The target was a PD-(D/E)XK nuclease domain-containing protein from Bacteria, and the binder a nanobody, a single antibody domain that reaches its target mainly through three loops, CDR1, CDR2 and CDR3. Every complex described here was a computed model, and every judgement of binding was read from such models rather than measured. Residues were numbered sequentially along each chain shown.

The target sequence was: MTPQRSGGTRANLSGNRLERFVSEILEEIDYLYIEPNRFLPMRELEQPIYSRQFETGKSIYGKRRFVDLILYHPRLYPECLAIQCKWQASSGSVEEKYPYEVLSIHQNEYDTIIILDGGGYSAGAKQWLTNQSGKNRLKHVFNQGEFANYTNRGNLG

The starting nanobody was: QVQLVESGGGLVQAGGSLRLSCAASGFTDSIYVSYWYRQAPGKEREWVAAINNRNGLTRYADSVKGRFTISRDNAKNTVYLQMNSLKPEDTAVYYCNVAVKPYGGKSRDYWGQGTQVTVSA

The predicted pose of the binder on its target:
């Protein structure tokens, strides 16, 4: 597990913590960062690449939808893999959006992994989201440690 | 000291050709991908071509496909851009850019200083 620094509010840590964690793992296994607007054309170079804040289309409400990370691997993920990061450190309305996210994933053209951590979600919300794992485009729902283990087993290369 | 040095720019008439070179020196880490970009006056910098340094595969912007060719000489650690059938709209400063990745480490970009290409009607 990558070290985490506690030094601020949830807002300082929430959106960037899991993205940084995933990015560091990808960099360690030879993925090259590419800006989002060049990501799709650069797949033709057959180099493992990733990007961040990548637009995948529209949500179920027709709004522009972005994933936190997207990766391409010429052998393992030639059609790409999206990674959505959900950090919820305290109770609140964030978990009310889990069904919206899952439905939006089912509309996009990319297989997706959700990373959920922070510990503040209700048991019911976590269980519901975990039960969506393996359905349609949502391939896995992991916490940070489970994603690290998945990667350590070579599943991303 | 890592360094990228472009050369080969100049003034040429429309329909003519130029070959740009980008010599890389001082790099101890692997160069994964080499790029050419260009920037015309008053415009944003735009990508032109890329080559994967490990497998030789290439990719081109639509505006230059069929006219430009990116290539690499491993012995000279140099990347080339052969520009044929040049048009006035190709006039720009051309930049070499490389993506470098230390083993197990974070990727970084390095840029050359640029070389001017001017295509007269």
């Amino acid at each position: 597990m990558t070290p985490q620094r506690s030094g601020g509010t949830r807002a300082n840590l929430s959106g960037n913590r899991l993205e940084r964690f995933v990015s560091e793992i990808l960099e360690e296994i030879d993925y090259l960062y590419i800006e989002p607007n060049r990501f799709l054309p650069m797949r033709e170079l057959e180099q493992p690449i990733y990007s961040r804040q990548f637009e995948t289309g529209k949500s179920i409400y027709g709004k522009r939808r972005f994933v936190d990370l997207i990766l391409y691997h010429p052998r393992l993920y030639p059609e790409c893999l999206a990674i959505q990061c959900k950090w919820q450190a305290s109770s609140g309305s964030v978990e009310e959006k889990y069904p919206y996210e899952v439905l939006s994933i089912h509309q996009n053209e990319y297989d997706t992994i959700i990373i959920l951590d922070g510990g503040g979600y209700s048991a019911g919300a976590k269980q519901w989201l975990t039960n969506q794992s393996g359905k349609n485009r949502l391939k896995h729902v992991f916490n940070q440690g489970e994603f690290a283990n998945y990667t350590n087993r070579g599943n991303l290369g | 000291q890592v360094q990228l040095v472009e050369s080969g720019g100049g003034l040429v008439q429309a329909g003519g050709s130029l070959r740009l070179s980008c010599a890389a020196s001082g790099f101890t880490d692997s160069i994964y991908v080499s790029y050419w970009y260009r920037q015309a006056p008053g415009k944003e910098r735009e990508w032109v071509a890329a080559i994967n340094n490990r497998n030789g595969l290439t990719r081109y912007a639509d505006s230059v496909k069929g006219r430009f060719t990116i290539s690499r000489d491993n012995a000279k650690n140099t990347v080339y851009l052969q520009m044929n059938s040049l048009k006035p709209e190709d006039t720009a400063v051309y930049y070499c850019n490389v993506a470098v990745k230390p083993y197990g480490g974070k990727s970084r970009d390095y840029w050359g200083q640029g070389t001017q290409v001017t295509v007269s009607a």

In the starting model, the nanobody sat over a helical stretch of the target (Arg38 to Leu45) and the loops beside it (Asp30 to Ile34, Glu46 and Gln47). From CDR1, the binder's Tyr32 hydrogen-bonded to Asp30 and packed on Gln47, while its Val33 lay against Leu32 and Leu45. From CDR2, Asn52 and Asn55 hydrogen-bonded to the backbone of the target's Leu45, Arg54 to Gln47, and Arg59 formed a salt bridge with Glu44. From CDR3, Lys101 paired with the target's Glu27, which Ser107 also held by hydrogen bonds. Binder framework residues Tyr37 and Trp47 covered Arg38 and Met42.

The first change was Lys106→Arg, in CDR3. Binding affinity following it was predicted to be about unchanged, and the starting design remained the running best. Lysine had packed on the target's Glu27, and arginine did the same. Both side chains are positively charged, which probably explains the small effect; the arginine also lay close to the target's Arg52, a like charge that may have offset any gain.

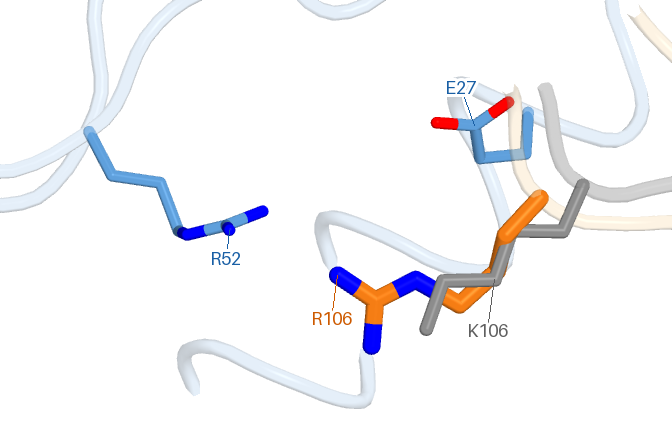
Close-up of Lys106→Arg, with the old side chain in gray, the new one in orange and the target's Glu27 and Arg52 in blue. In every panel, a dashed line is a polar contact in that particular model; a bond that most other predictions lack is treated as absent in the text.

The next design carried Arg54→Ser, in CDR2. The predicted binding verdict was worsened, and the starting design was kept. Arg54 had hydrogen-bonded to the target's Gln47, whereas serine made no lasting contact with the target. The binder's Val33 also lost its packing on Leu45. Serine is polar but short, and probably could not span the distance to Gln47.

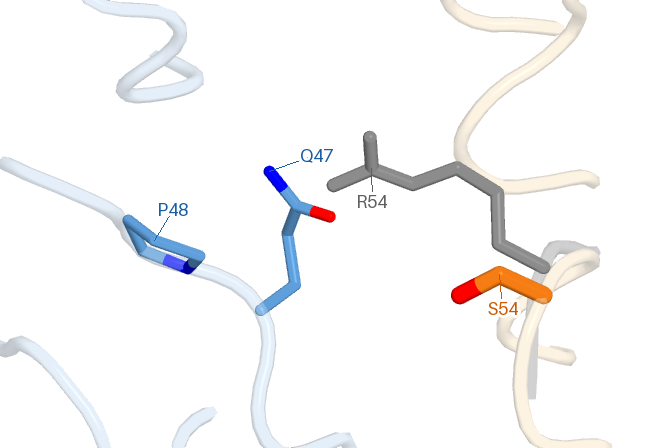
Close-up of Arg54→Ser beside the target's Gln47 and Pro48.

Tyr32→Lys altered CDR1. Predicted binding went down, so the starting design stayed in place. The tyrosine had combined a hydrogen bond to the target's Asp30 with packing on Gln47; lysine formed a salt bridge with Asp30 but did not cover Gln47. Contacts from the binder's Asn52, Arg54 and Lys101 were lost as well. The new charge pair apparently did not repay the loss of a broad aromatic surface.

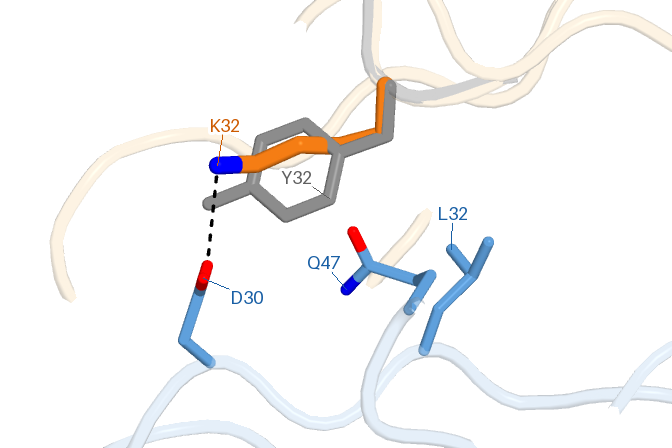
Close-up of Tyr32→Lys beside the target's Asp30, Leu32 and Gln47.

The following change, Ala99→Pro, lay in CDR3. Binding affinity was predicted to be far lower, and the running best did not move. Alanine had packed on the target's Leu32, but no dependable placement was obtained for the proline design, so its contacts could not be read. Proline restricts the backbone, and this may have disturbed the loop.

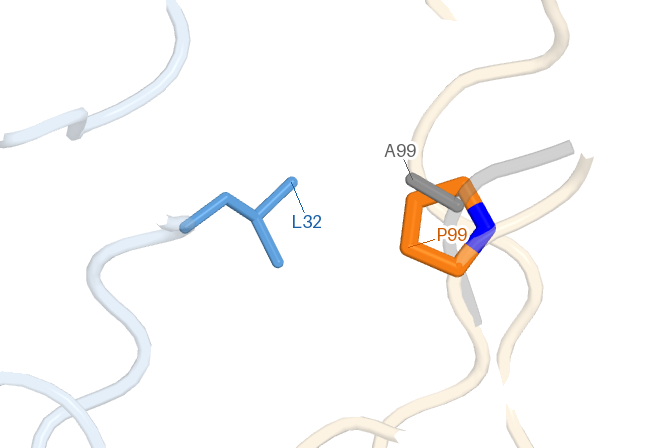
Close-up of Ala99→Pro beside the target's Leu32.

Ala50→Met came next, in CDR2. The predicted verdict was much worsened, and the starting design was retained. The small alanine had rested against the target's Met42. With methionine, the model gave no trustworthy arrangement of the complex. The likeliest reason is size: the longer side chain probably had too little room where alanine had fitted closely.

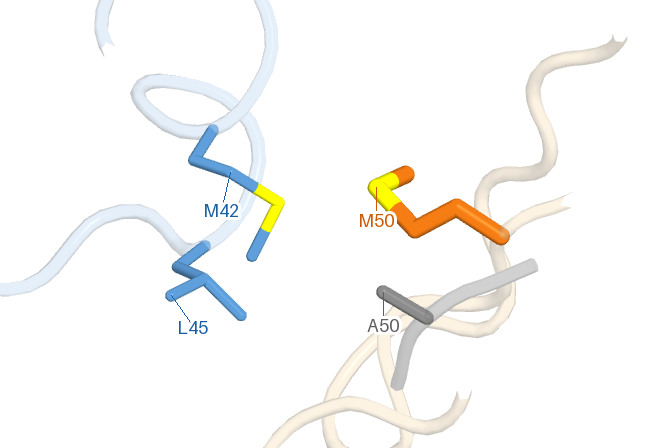
Close-up of Ala50→Met beside the target's Met42 and Leu45.

Arg54→Gly returned to the CDR2 position where serine had been tried. Predicted binding went down, and the starting design remained the running best. Glycine, having no side chain, could not replace the arginine's hydrogen bond to the target's Gln47. The binder's Arg59 gained packing on Leu45, but Tyr32 lost Gln47, and both Val33 and Asn52 lost Leu45. As with serine, the missing long polar side chain is the simplest explanation.

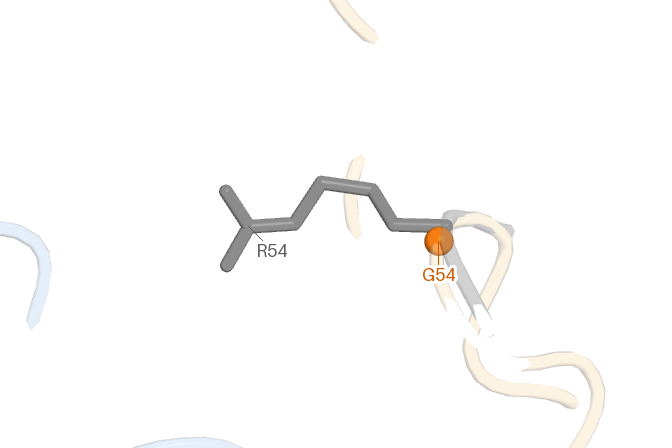
Close-up of Arg54→Gly, with the old binder laid onto the new pose and no target residue near enough to be drawn.

Asn52→Asp changed the centre of CDR2. Binding affinity was predicted to be far lower, and the design was set aside. Asn52 had hydrogen-bonded to the backbone of the target's Leu45 and packed on the same residue; the aspartate design yielded no reliable pose. The two side chains are nearly equal in size, so the added negative charge, close to the target's acidic Glu46, is the more probable cause.

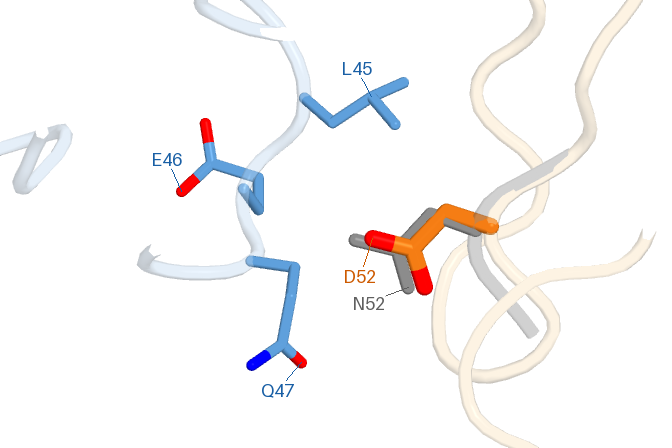
Close-up of Asn52→Asp beside the target's Leu45, Glu46 and Gln47.

At the same position, Asn52→Leu was then modelled. The predicted verdict was again much worsened, and the starting design was kept. Leucine could in principle pack on the target's Leu45, but it cannot make the side-chain hydrogen bond that asparagine had given to that residue's backbone. No dependable pose was found, and the loss of polarity is a plausible reason.

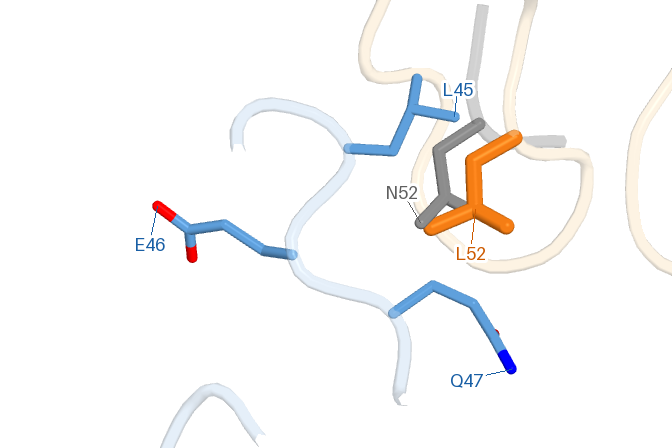
Close-up of Asn52→Leu beside the target's Leu45, Glu46 and Gln47.

Gly104→Leu lay in CDR3. Predicted binding stayed about level, and the starting design was still carried forward. Gly104 had only grazed the target's Glu28, and leucine found no stable partner. The pose nevertheless shifted: the binder's Tyr32 exchanged Gln47 for Leu32, Arg59 gained Leu45 as Val33 lost it, and Lys101 gained a salt bridge with Asp30 but lost its hydrogen bond to the backbone of Glu27. These gains and losses may have roughly balanced.

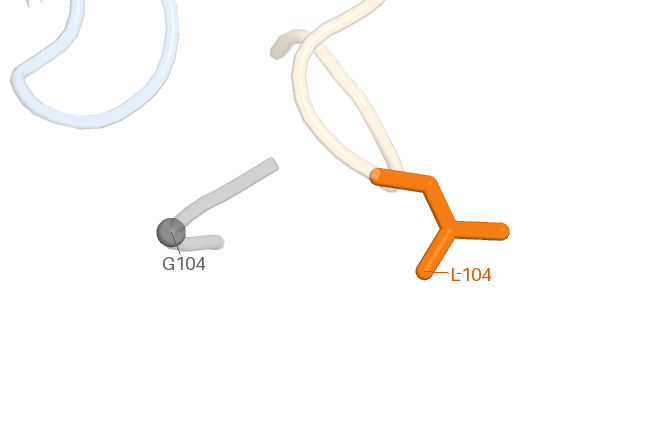
Close-up of Gly104→Leu, with the old binder laid onto the new pose and no target residue near enough to be drawn.

Asn52→Phe placed an aromatic ring in the centre of CDR2. Binding affinity was predicted to be far lower, and the running best was unchanged. Phenylalanine, like leucine, cannot supply asparagine's hydrogen bond to the backbone of the target's Leu45, and it is also much larger. The model again settled on no convincing pose, which suggests that greasy surface was no substitute for a compact polar group here.

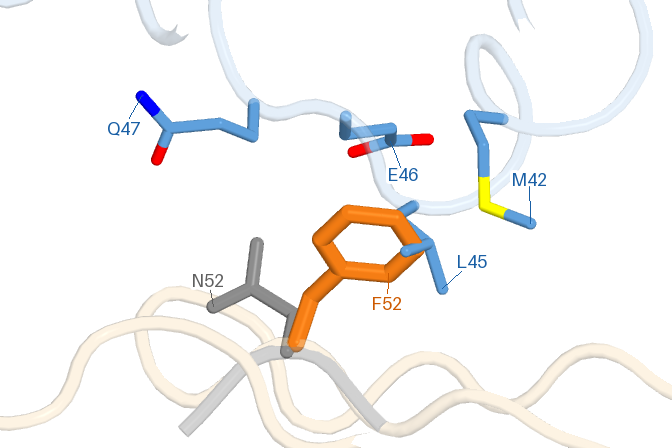
Close-up of Asn52→Phe, laid onto the earlier design's pose, beside the target's Met42, Leu45, Glu46 and Gln47.

Gly105→Asn altered the neighbouring CDR3 glycine. The predicted verdict was worsened, and the starting design held its place. Gly105 had made only a marginal contact with the target's Glu27, and asparagine made none that lasted. Elsewhere the binder's Tyr32 moved from Gln47 to Leu32, and Arg59 gained Leu45. Much the same exchange had accompanied Gly104→Leu without a predicted loss, so the contacts do not explain this result.

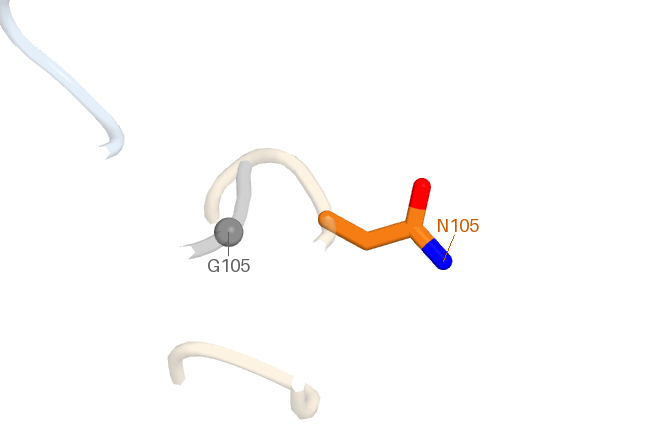
Close-up of Gly105→Asn, with the old binder laid onto the new pose and no target residue near enough to be drawn.

Pro102→Asp was also a CDR3 change. Predicted binding went up, and this design became the running best. Neither proline nor aspartate held a steady contact with the target, so any benefit was indirect. The binder's Ser107 gained a side-chain hydrogen bond to the backbone of Tyr33 and packing on that residue, and Tyr32 gained Leu32. Against this, Arg59 lost its hydrogen bond to the backbone of Pro41, and Lys101 its packing on Asp30. The aspartate may have favoured a better loop arrangement, but the contacts do not show how.

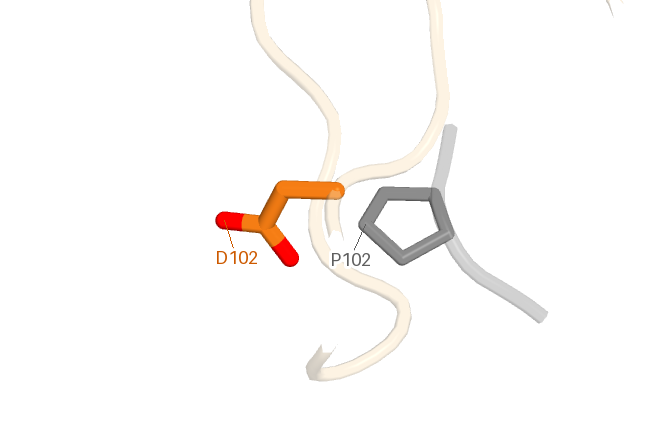
Close-up of Pro102→Asp, with the old binder laid onto the new pose and no target residue near enough to be drawn.

With Asp102 in place, Val33→Phe changed CDR1. Binding affinity was predicted to be far higher, and the design carrying both changes became the running best. Valine had packed on the target's Leu32 and Leu45; phenylalanine kept both and reached Ile34, Gln47 and Ile49 as well. A larger aromatic side chain probably filled this mostly hydrophobic site more completely.

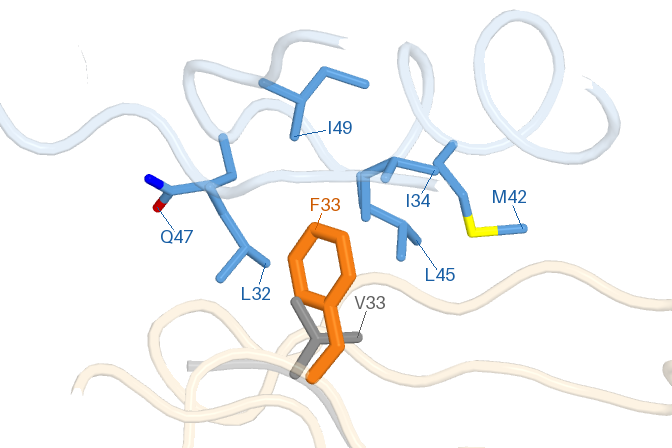
Close-up of Val33→Phe beside the target's Leu32, Ile34, Met42, Leu45, Gln47 and Ile49.

Phe33→Ala then cut back the same side chain. The predicted verdict was much worsened, and Phe33 was retained. Alanine is too small to cover the target's Leu32, Ile34, Leu45, Gln47 and Ile49 as the phenylalanine had, and no reliable pose was obtained. The loss agrees with the inference that this position depends on hydrophobic bulk.

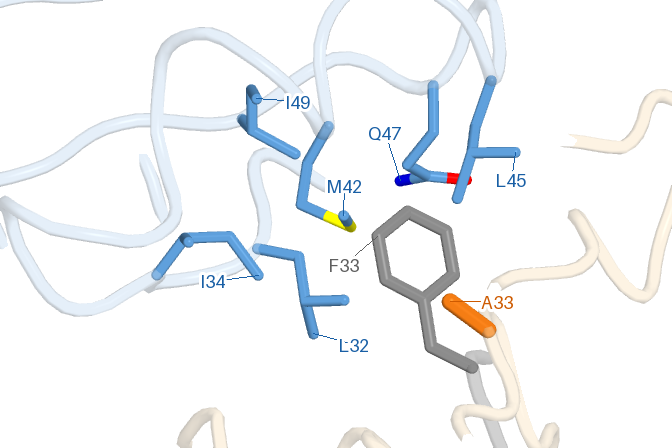
Close-up of Phe33→Ala beside the target's Leu32, Ile34, Met42, Leu45, Gln47 and Ile49.

Ser107→Tyr enlarged a residue near the end of CDR3. Predicted binding went far down, and the running best was left as it was. The serine had hydrogen-bonded to the target's Glu27 through both its backbone and its side chain, and its side chain had also bonded to the backbone of Tyr33. With tyrosine, no credible pose emerged. Although tyrosine retains a hydroxyl group, its bulk was probably too great for this close contact.

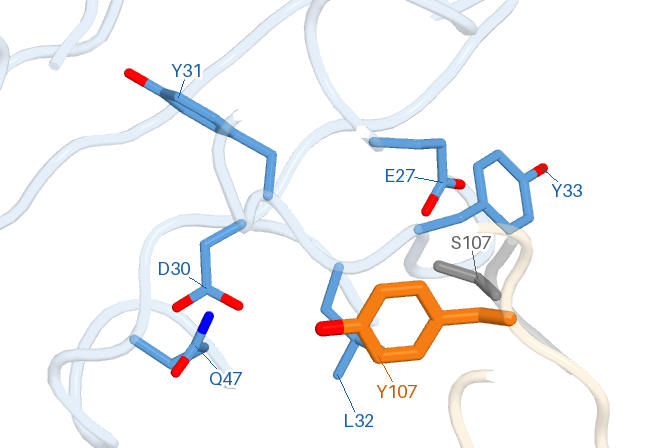
Close-up of Ser107→Tyr, laid onto the earlier design's pose, beside the target's Glu27, Asp30, Tyr31, Leu32, Tyr33 and Gln47.

Leu57→Arg lay towards the end of CDR2. Binding affinity was predicted to be about unchanged, and the change was not carried forward. Leucine had packed on the target's Leu45 and Glu46; arginine kept that packing and added a salt bridge with Glu46. The binder's Trp47, however, lost its packing on Arg38, which may have offset the new charge pair.

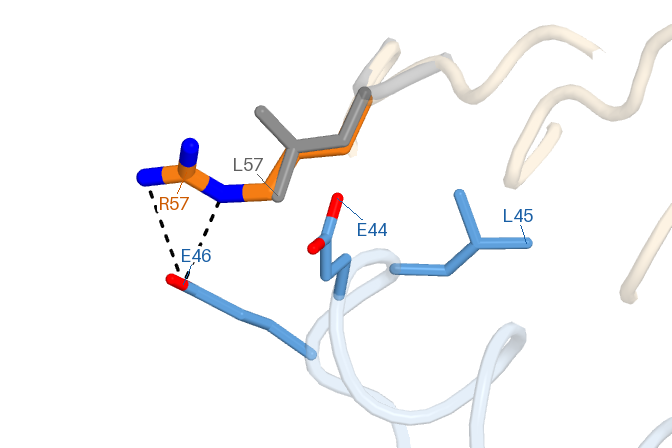
Close-up of Leu57→Arg beside the target's Glu44, Leu45 and Glu46.

Ala50→Leu revisited the small CDR2 residue. The predicted verdict was much worsened, and the running best stood. Alanine had packed on the target's Met42, while the leucine design gave no dependable pose. Methionine had met the same outcome, so limited space at this position remains the simplest inference.

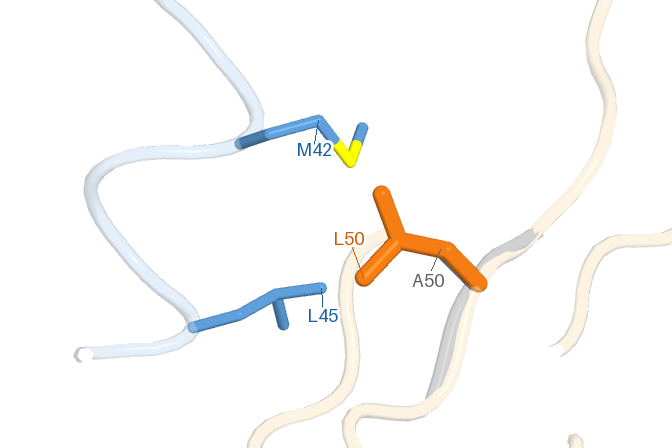
Close-up of Ala50→Leu, laid onto the earlier design's pose, beside the target's Met42 and Leu45.

The overall best design therefore carried Pro102→Asp/Val33→Phe, and was predicted to bind far better than the starting nanobody. Its modelled interface was well defined, and also showed a salt bridge between the binder's Arg54 and the target's Asp30.

The final nanobody was: QVQLVESGGGLVQAGGSLRLSCAASGFTDSIYFSYWYRQAPGKEREWVAAINNRNGLTRYADSVKGRFTISRDNAKNTVYLQMNSLKPEDTAVYYCNVAVKDYGGKSRDYWGQGTQVTVSA

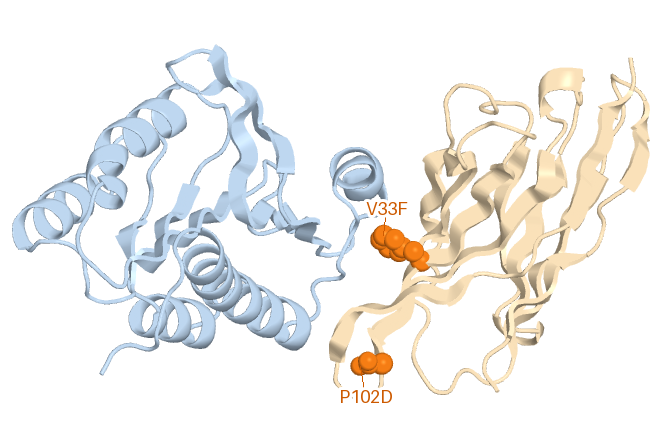
The whole final complex, with the target in pale blue, the binder in pale orange, and the side chains that differ from the start as orange spheres.

Taken together, the predictions favored a binder that fills the target's hydrophobic patch around Leu32, Ile34, Leu45 and Ile49 with a large aromatic side chain at position 33; alanine there was far too small. Around that patch they favored specific polar contacts. Position 52 called for asparagine, since a charged and two hydrophobic replacements all failed in the models, and position 54 for a long side chain able to reach Gln47, as arginine did. Tyrosine suited position 32 better than lysine, because charge alone did not replace its packing.

Close-fitting positions called for restraint: alanine at 50, where longer side chains were strongly disfavored, alanine rather than proline at 99, and serine rather than tyrosine at 107, beside Glu27 and Tyr33. Positions 57 and 106 were more tolerant, accepting arginine with little predicted change. Aspartate at 102 was favored over proline, though for reasons the contacts leave open. The neighbouring glycines offered no simple rule: leucine was tolerated at 104, while asparagine was disfavored at 105.